Biochemist: The target is a specificity domain-containing protein of a type I restriction-modification system, from Enterobacteriaceae.

Target: MTPYLRVANVHDNEIRTDDIKLMNFTPEEQTLYSLKFGDILLNEGQSLELVGRSAIFRDEIAQVCFQNTLIRLRANESVSNEYILEYFRHCLYSGRFQKAATQTTNIAHLSISRLAPIEFPLPPYKEQVRIVSKIKKLEILCENIKTKLKSAQQTQLHLADALTDTAIN

Starting minibinder, 67 residues: MKVIIIIVSPTDPILSKGGVIRLAAYEVEADDEEAIEKEVEKAKKKFKEEFGLSDDDDIEVNLYRRN

The two are predicted to dock like this:
């Protein structure tokens, strides 16, 4: 019995381990489906709600496999795993994964040639690192803006409640 | 001239039942098409050795040329 990850364990840039199931893997299946640090897991084909979730495996669980409802991408050291993750997240947010899911049922049609040279080329490694750094800085800025907007909404809601209480009393 | 050789191995029988994708990039300098072809053959060999693939395994090669 081997622990394994399924669609439910892969969220947007996160692997959750609070509900891990076990199943039998043959030695050949363990070789094929075992996870290593840096592997990227992608849910591309299950539903329009869940399609496009991806995360990097970072040894959250020892000797773990994945269920074949997920796609595992493993890259060599000349490809940044963080860059690939940000590319997959771009596909998620731009709707490209949802469009691809409705255009084909064959996952092999999403080869790197469809992803890299036409719509999102794979640049040299140092440029990949630079792009990831810029994206992370922009994400922090966006989260700061969202936090300020939520605080402003809460202030407006508290003011509305106070005004209502005053009118009743 | 900088050329990025991108090699991917989709395992079609497994992708019909779930997918395993292997990806590599090899950044090389090559000044003409003959030199590019030599670098591509080196990269294919390295890719198959690195990921434990045989000559029969399906691979896809893409080139990205930069001036």
């Amino acid at each position: 019995m081997t622990p394994y990850l399924r669609v439910a364990n892969v969220h947007d840039n996160e692997i959750r381990t609070d509900d891990i199931k076990l199943m039998n893997f043959t030695p050949e299946e363990q070789t094929l489906y075992s996870l290593k640090f840096g592997d990227i897991l992608l849910n591309e084909g299950q539903s329009l709600e869940l399609v496009g979730r991806s995360a990097i495996f970072r040894d959250e669980i020892a000797q773990v496999c994945f269920q074949n409802t997920l796609i595992r991408l493993r890259a060599n050291e000349s490809v940044s795993n963080e860059y690939i993750l940000e590319y997959f997240r771009h596909c998620l947010y731009s709707g490209r994964f949802q469009k691809a899911a409705t255009q084909t049922t064959n996952i092999a049609h999403l080869s790197i040639s469809r992803l890299a040279p036409i719509e999102f080329p794979l640049p040299p490694y140092k440029e990949q690192v630079r792009i990831v750094s810029k994206i992370k800085k922009l994400e922090i800025l966006c989260e700061n803006i969202k936090t300020k907007l939520k605080s402003a909404q809460q202030t407006q809601l508290h003011l509305a409640d106070a005004l209502t209480d005053t009118a009743i009393n | 001239m900088k050329v990025i050789i991108i090699i991917v191995s989709p395992t079609d029988p497994i992708l019909s039942k779930g997918g395993v994708i292997r990806l590599a990039a090899y950044e090389v300098e090559a000044d003409d098409e003959e030199a590019i072809e030599k670098e591509v053959e080196k990269a294919k060999k390295k890719f198959k050795e690195e990921f434990g693939l045989s000559d029969d395994d399906d691979i896809e090669v893409n080139l990205y040329r930069r001036n």

Where does it sit?

Structural biologist: The binder's second strand pairs with the target strand around Arg72 and Arg74, while its first strand lies against target Leu122 to Pro124. All structures and outcomes here are computed, with no experimental check. Edited residues are the binder's; the partners they touch are the target's.

Biochemist: On the second strand, Leu23 nestles against Leu73, Ala75, Val79 and Ile84, and Ala25 has a backbone hydrogen bond to Asn76. Are L23R and A25E expected to increase affinity?

Structural biologist: No, a large decrease is expected, with no reliable pose. Putting charges beside that hydrophobic patch is probably costly.

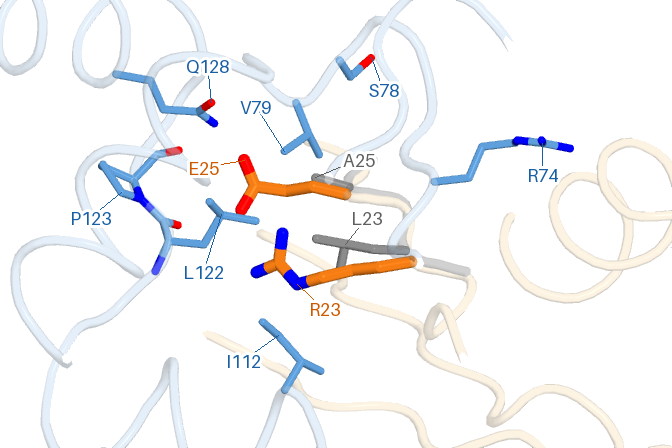
L23R and A25E, overlaid on the earlier pose near target Val79 and Leu122, with old side chains gray, new ones orange and target residues blue. Each close-up shows one of several predicted models, with close polar atoms joined by dashes; some don't hold up in repeat predictions, and the text doesn't count them.

Biochemist: Next, V20I and N62R. Val20 touches Leu32 and Arg72; Asn62, on the third strand, has no steady partner. Does this variant at least match the running best?

Structural biologist: It is predicted to surpass it, so both edits stay. Ile20 additionally reaches Tyr33 and Phe66, and Arg62 grazes Ala116, Glu119 and Phe120. Either extra reach could help.

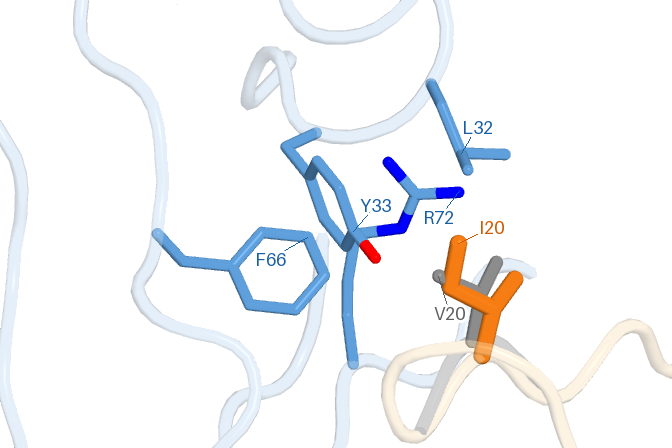
V20I with target Leu32, Tyr33, Phe66 and Arg72.

Biochemist: Ile21 rests on Ile71 and Leu73 and pairs with the target strand; Glu27 touches Pro124 and bonds to Tyr125's backbone. What would you expect from I21R with E27Q?

Structural biologist: Much weaker binding is predicted, and the model cannot place the binder confidently. I suspect arginine suits those oily neighbors poorly, though E27Q may contribute.

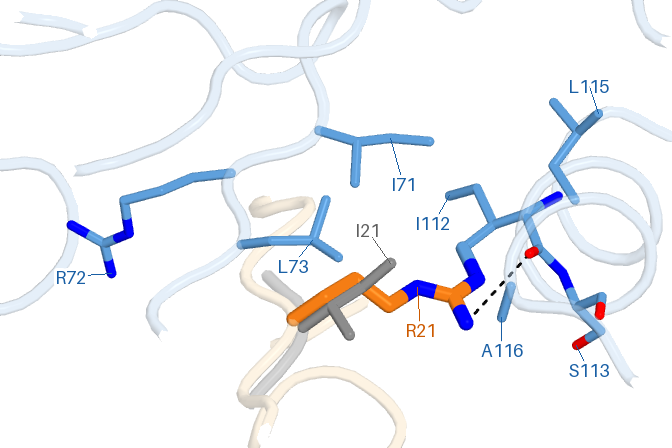
I21R with target Ile71, Leu73 and Leu115.

Biochemist: I21K and L23A alter both side chains lying on Leu73. Would one expect weaker binding in the predictions?

Structural biologist: Yes, far weaker binding is predicted, again without a dependable pose. Adding charge while trimming leucine plausibly undermines the hydrophobic contact.

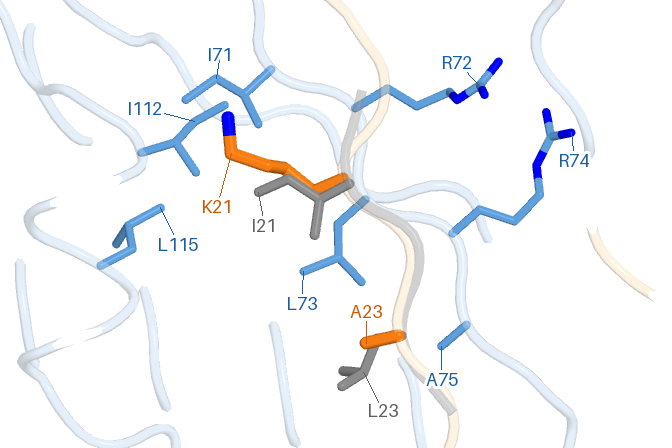
I21K and L23A, overlaid on the earlier pose near target Ile71 and Leu73.

Biochemist: Gly19, in the loop before the second strand, bonds backbone to backbone with Arg72; Ile20 touches Leu32, Tyr33, Phe66 and Arg72. Are G19N and I20Q bad news?

Structural biologist: Good news: predicted binding rises, and both carry forward. Asn19 adds hydrogen bonds to Glu44 and the backbones of Asn68 and Leu70, while Gln20 bonds to Arg72. These polar links apparently outweigh the lost packing.

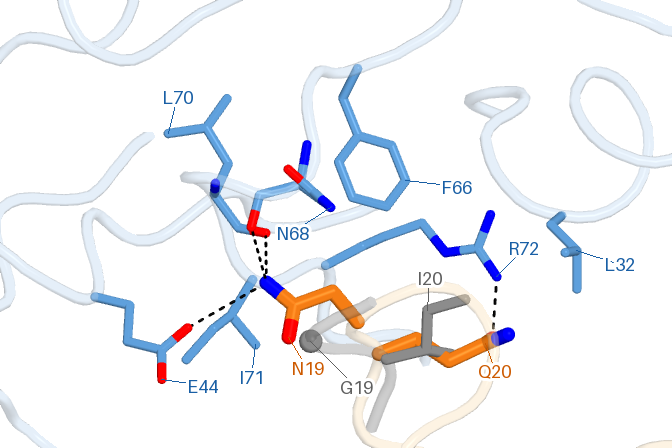
G19N and I20Q with target Glu44, Asn68, Leu70 and Arg72.

Biochemist: Arg22 only brushes Arg74, while Leu23 sits against Leu73, Val79 and Ile84. Do R22V and L23F weaken or strengthen the modelled grip?

Structural biologist: They weaken it, by prediction. Val22 still brushes Arg74; Phe23 picks up Ala75 and Phe120 but leaves Leu73. The ring may fit less well.

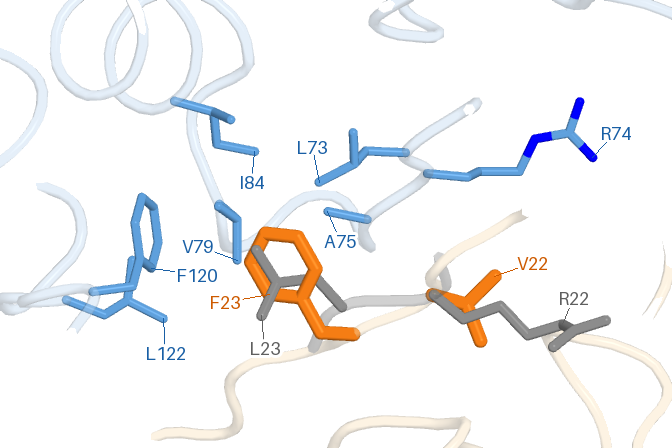
R22V and L23F with target Leu73, Arg74 and Phe120.

Biochemist: Gln20 bonds to Arg72, and Ala25 offers just its backbone to Asn76. Should Q20T with A25M increase the predicted affinity?

Structural biologist: Yes, an increase is expected, making this the running best. Thr20 keeps the Arg72 bond, and Met25 spreads over Ser78, Leu122, Pro124 and Tyr125. That added packing is the likelier cause.

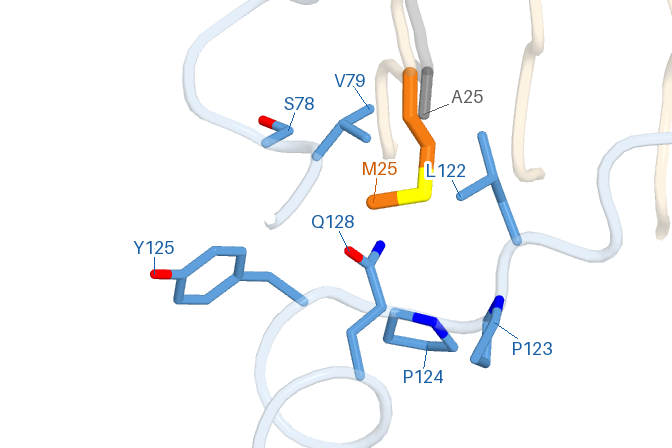
A25M with target Ser78, Leu122, Pro124 and Tyr125.

Biochemist: T20F and M25I replace that Arg72-bonded threonine and that spreading methionine. Is the variant at least as good as the running best?

Structural biologist: No, it is predicted to fall far short. Phe20 touches Leu32 but cannot make the hydrogen bond. Ile25 gains Val79 yet loses Pro124 and Tyr125, and binder Leu23 leaves Leu73. Branched isoleucine may lack methionine's reach.

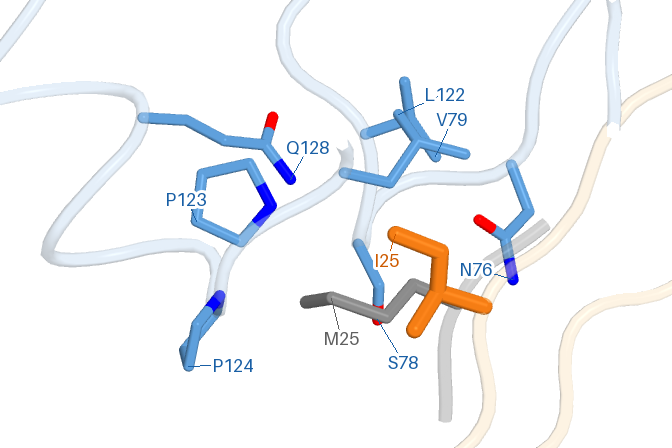
M25I with target Val79, Leu122 and Pro124.

Biochemist: Arg22 skims Arg74, and Arg62 skims Ala116 and Ile118 to Phe120. What might R22E and R62V do?

Structural biologist: They are expected to weaken binding. Glu22 forms a salt bridge with Arg72, but Val62 has no lasting partner. Perhaps Arg62's positive charge near Glu119 matters more than its light contact suggests.

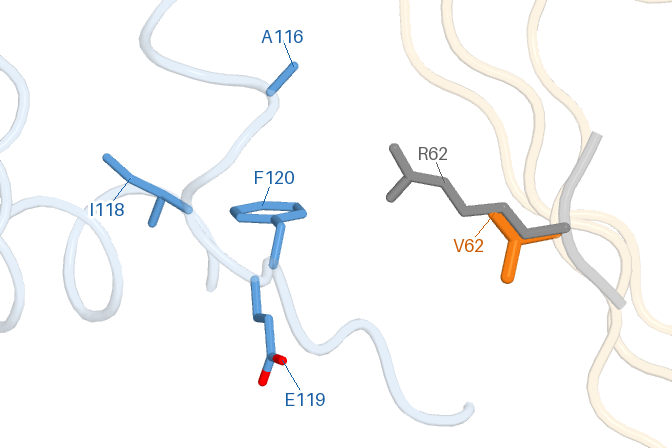
R62V with target Ala116, Ile118, Glu119 and Phe120.

Biochemist: Ile6, on the first strand, touches Leu122; Asn19 bonds to the Asn68 and Leu70 backbones. Is weaker binding predicted for I6K with N19S?

Structural biologist: Yes, much weaker in the model. Lys6 bonds to the backbones of Pro117, Ile118 and Phe120, but Ser19 retains only the Arg72 backbone link. Serine seems too short, and partly burying lysine may also cost.

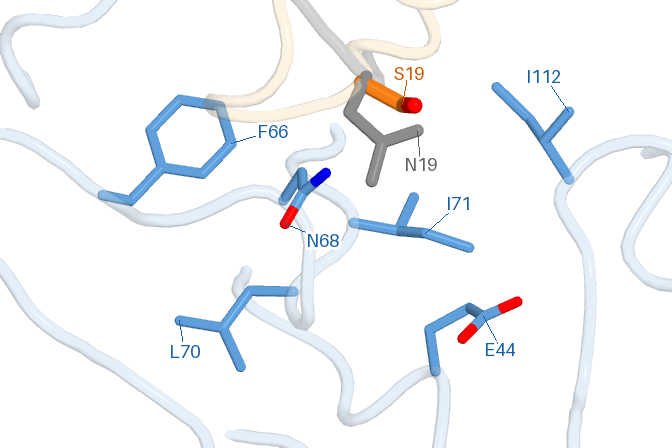
N19S with target Glu44, Asn68 and Leu70.

Biochemist: N19K changes that same backbone-binding asparagine, and A24G trims an alanine resting on Asn76. Bad news?

Structural biologist: Neutral news: predicted binding is about the same, so the running best stands. Gly24 hardly reaches Asn76. Lys19 loses Leu70 but keeps Asn68, lies along Tyr33 and Phe66, and forms a salt bridge with Glu44, which may compensate.

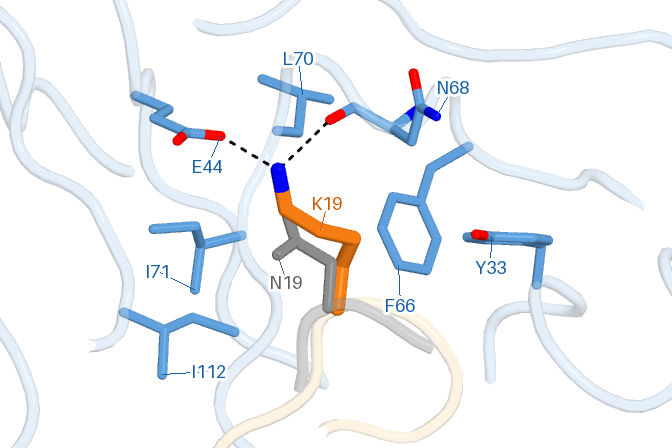
N19K with target Tyr33, Glu44, Phe66 and Asn68.

Biochemist: With Asn19 holding Asn68 and Leu70, and Met25 covering Leu122 to Tyr125, which way do N19A and M25A move the grip?

Structural biologist: The computed grip weakens sharply. Backbone bonds survive and Ala19 touches Ile112, but the asparagine's hydrogen bonds and methionine's packing vanish. Strand pairing alone appears not to replace them.

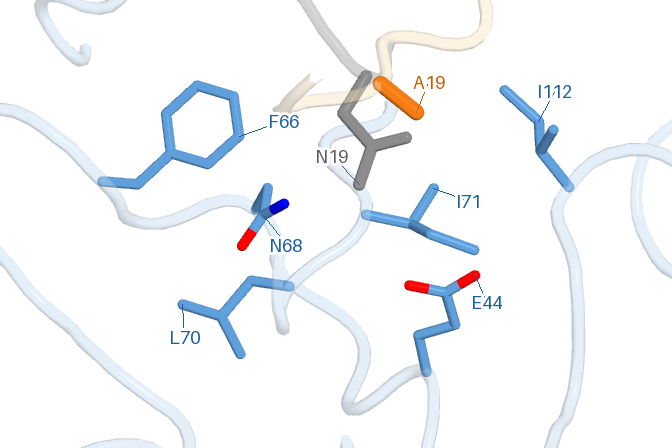
N19A with target Glu44, Asn68, Leu70 and Ile112.

Biochemist: Ala24 rests on Asn76, which Glu50 in the binder's helix just grazes. Are A24F and E50D expected to raise affinity?

Structural biologist: No, a decrease is expected. Asp50 loses touch. Phe24 adds Ala75 while binder Phe51 loses Arg74 and Ala75, suggesting one ring displaces the other.

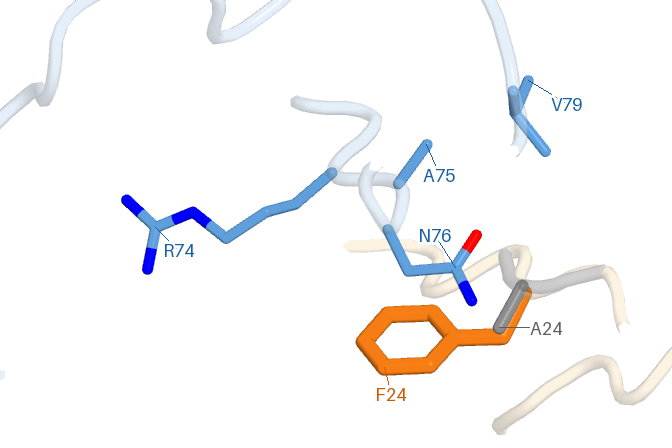
A24F with target Arg74, Ala75 and Asn76.

Biochemist: Now R22Y and L23A. Arg22 brushes Arg74; Leu23 touches Leu73, Val79, Phe120 and Leu122. Does this clear the bar?

Structural biologist: It roughly matches the running best in prediction, without replacing it. Tyr22 lies against Arg74, and Ala23 keeps only backbone bonds. Either tyrosine offsets the loss or leucine is dispensable here. This also points toward I21K in the earlier I21K, L23A result.

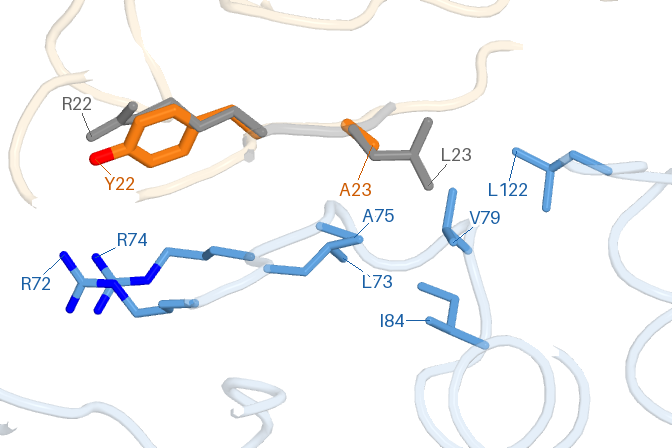
R22Y and L23A with target Leu73, Arg74 and Val79.

Biochemist: Thr20 bonds to Arg72, and Tyr26 lightly touches Asn76. What do you expect from T20L with Y26D?

Structural biologist: Weaker binding is predicted. Leu20 leans on Arg72 and Arg74 without the hydrogen bond, Asp26 finds no partner, and binder Met25 loses its Asn76 bond. Those missing links may explain it.

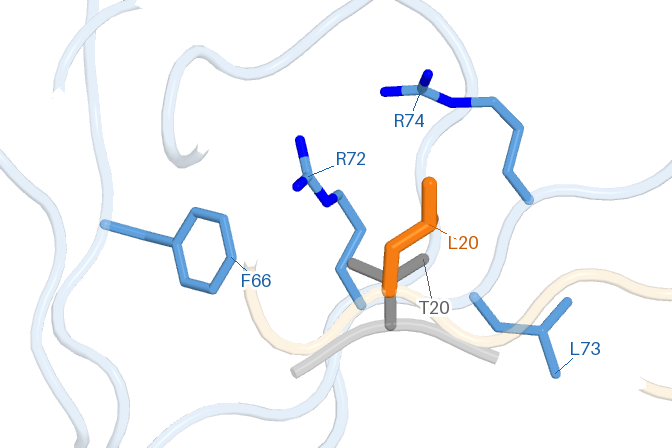
T20L with target Phe66, Arg72 and Arg74.

Biochemist: N19Q lengthens the side chain bonded to Asn68 and Leu70; A24V enlarges the one on Asn76. Is weaker binding expected?

Structural biologist: Yes, far weaker binding is expected. Gln19 keeps Asn68 and touches Phe66, but loses Leu70 without gaining lysine's salt bridge. Val24 stays on Asn76 and may crowd binder Phe51, which loses Ala75.

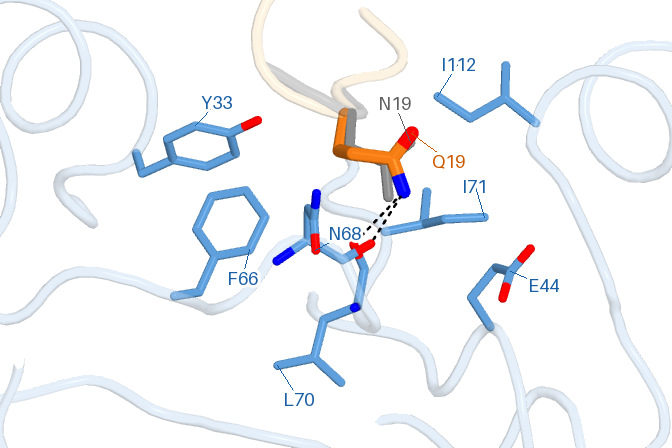
N19Q with target Phe66, Asn68 and Leu70.

Biochemist: Arg22 still skims Arg74, and Glu60, on the third strand, now has no steady contact. Is R22Y with E60I bad news?

Structural biologist: No, predicted binding rises, and both edits are kept. Tyr22 rests on Arg74 and Ile60 on Ala116, while binder Val8 gains Ala116 and Phe120. Removing an arginine beside Arg74 and extending the nonpolar contact could both help.

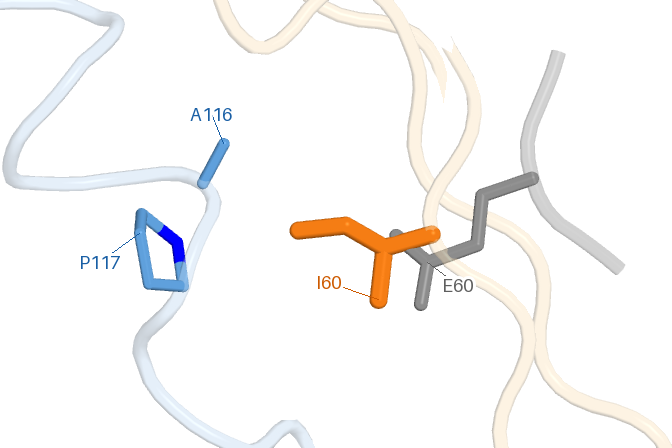
E60I with target Ala116 and Pro117.

Biochemist: Ile6 touches Leu122, and Tyr22 lies on Arg74. Do I6W and Y22D loosen or tighten the computed grip?

Structural biologist: They loosen it greatly in the model. Asp22 scarcely reaches Arg74. Trp6 adds Phe120, but binder Val8 loses Ala116 and Phe120, and binder Thr11 its Ser113 bond. The bulky ring may push that region away.

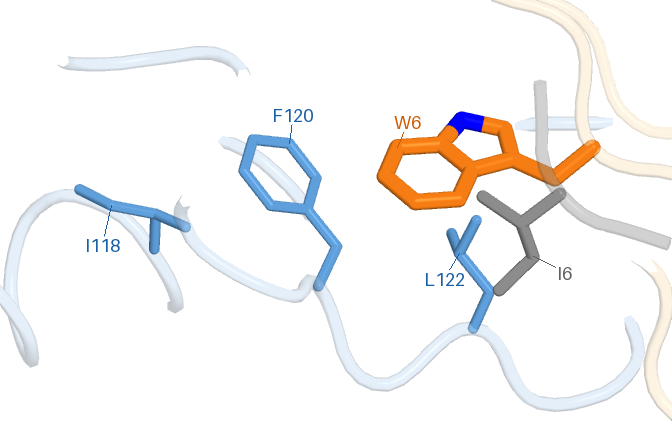
I6W with target Ile118, Phe120 and Leu122.

Biochemist: Which design comes out best overall?

Structural biologist: The one carrying G19N, V20T, R22Y, A25M, E60I and N62R. Its modelled interface is confident, and it is predicted to bind far better than the start.

Final design: MKVIIIIVSPTDPILSKGNTIYLAMYEVEADDEEAIEKEVEKAKKKFKEEFGLSDDDDIIVRLYRRN

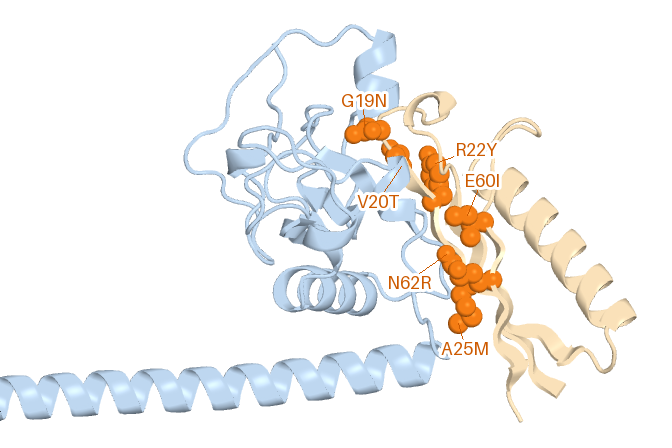
The final complex, with the target pale blue, the binder pale orange and side chains that differ from the start as orange spheres.

Biochemist: So what does this target want?

Structural biologist: The edits came in pairs, so individual preferences are inferences. The predictions favor a binder strand paired with target Arg72, Arg74 and Asn76. At its start, they favor Asn19 bonding to Glu44, Asn68 and Leu70, with lysine a possible substitute, and a polar Thr20 against Arg72. Further along, they favor hydrophobic Ile21 and Leu23 over Leu73, Tyr22 on Arg74, a small residue at 24, and a long, flexible Met25 reaching Leu122 and Pro124. Leu23 may be negotiable alongside Tyr22. On the flanking strands, they favor Ile6 on Leu122, Ile60 on Ala116 and Arg62 beside Glu119.

They disfavor positive charge at binder positions 6, 21 and 23, large rings at 6, 20, 23 and 24, acids at 22 and 25, and serine, alanine or glutamine at 19.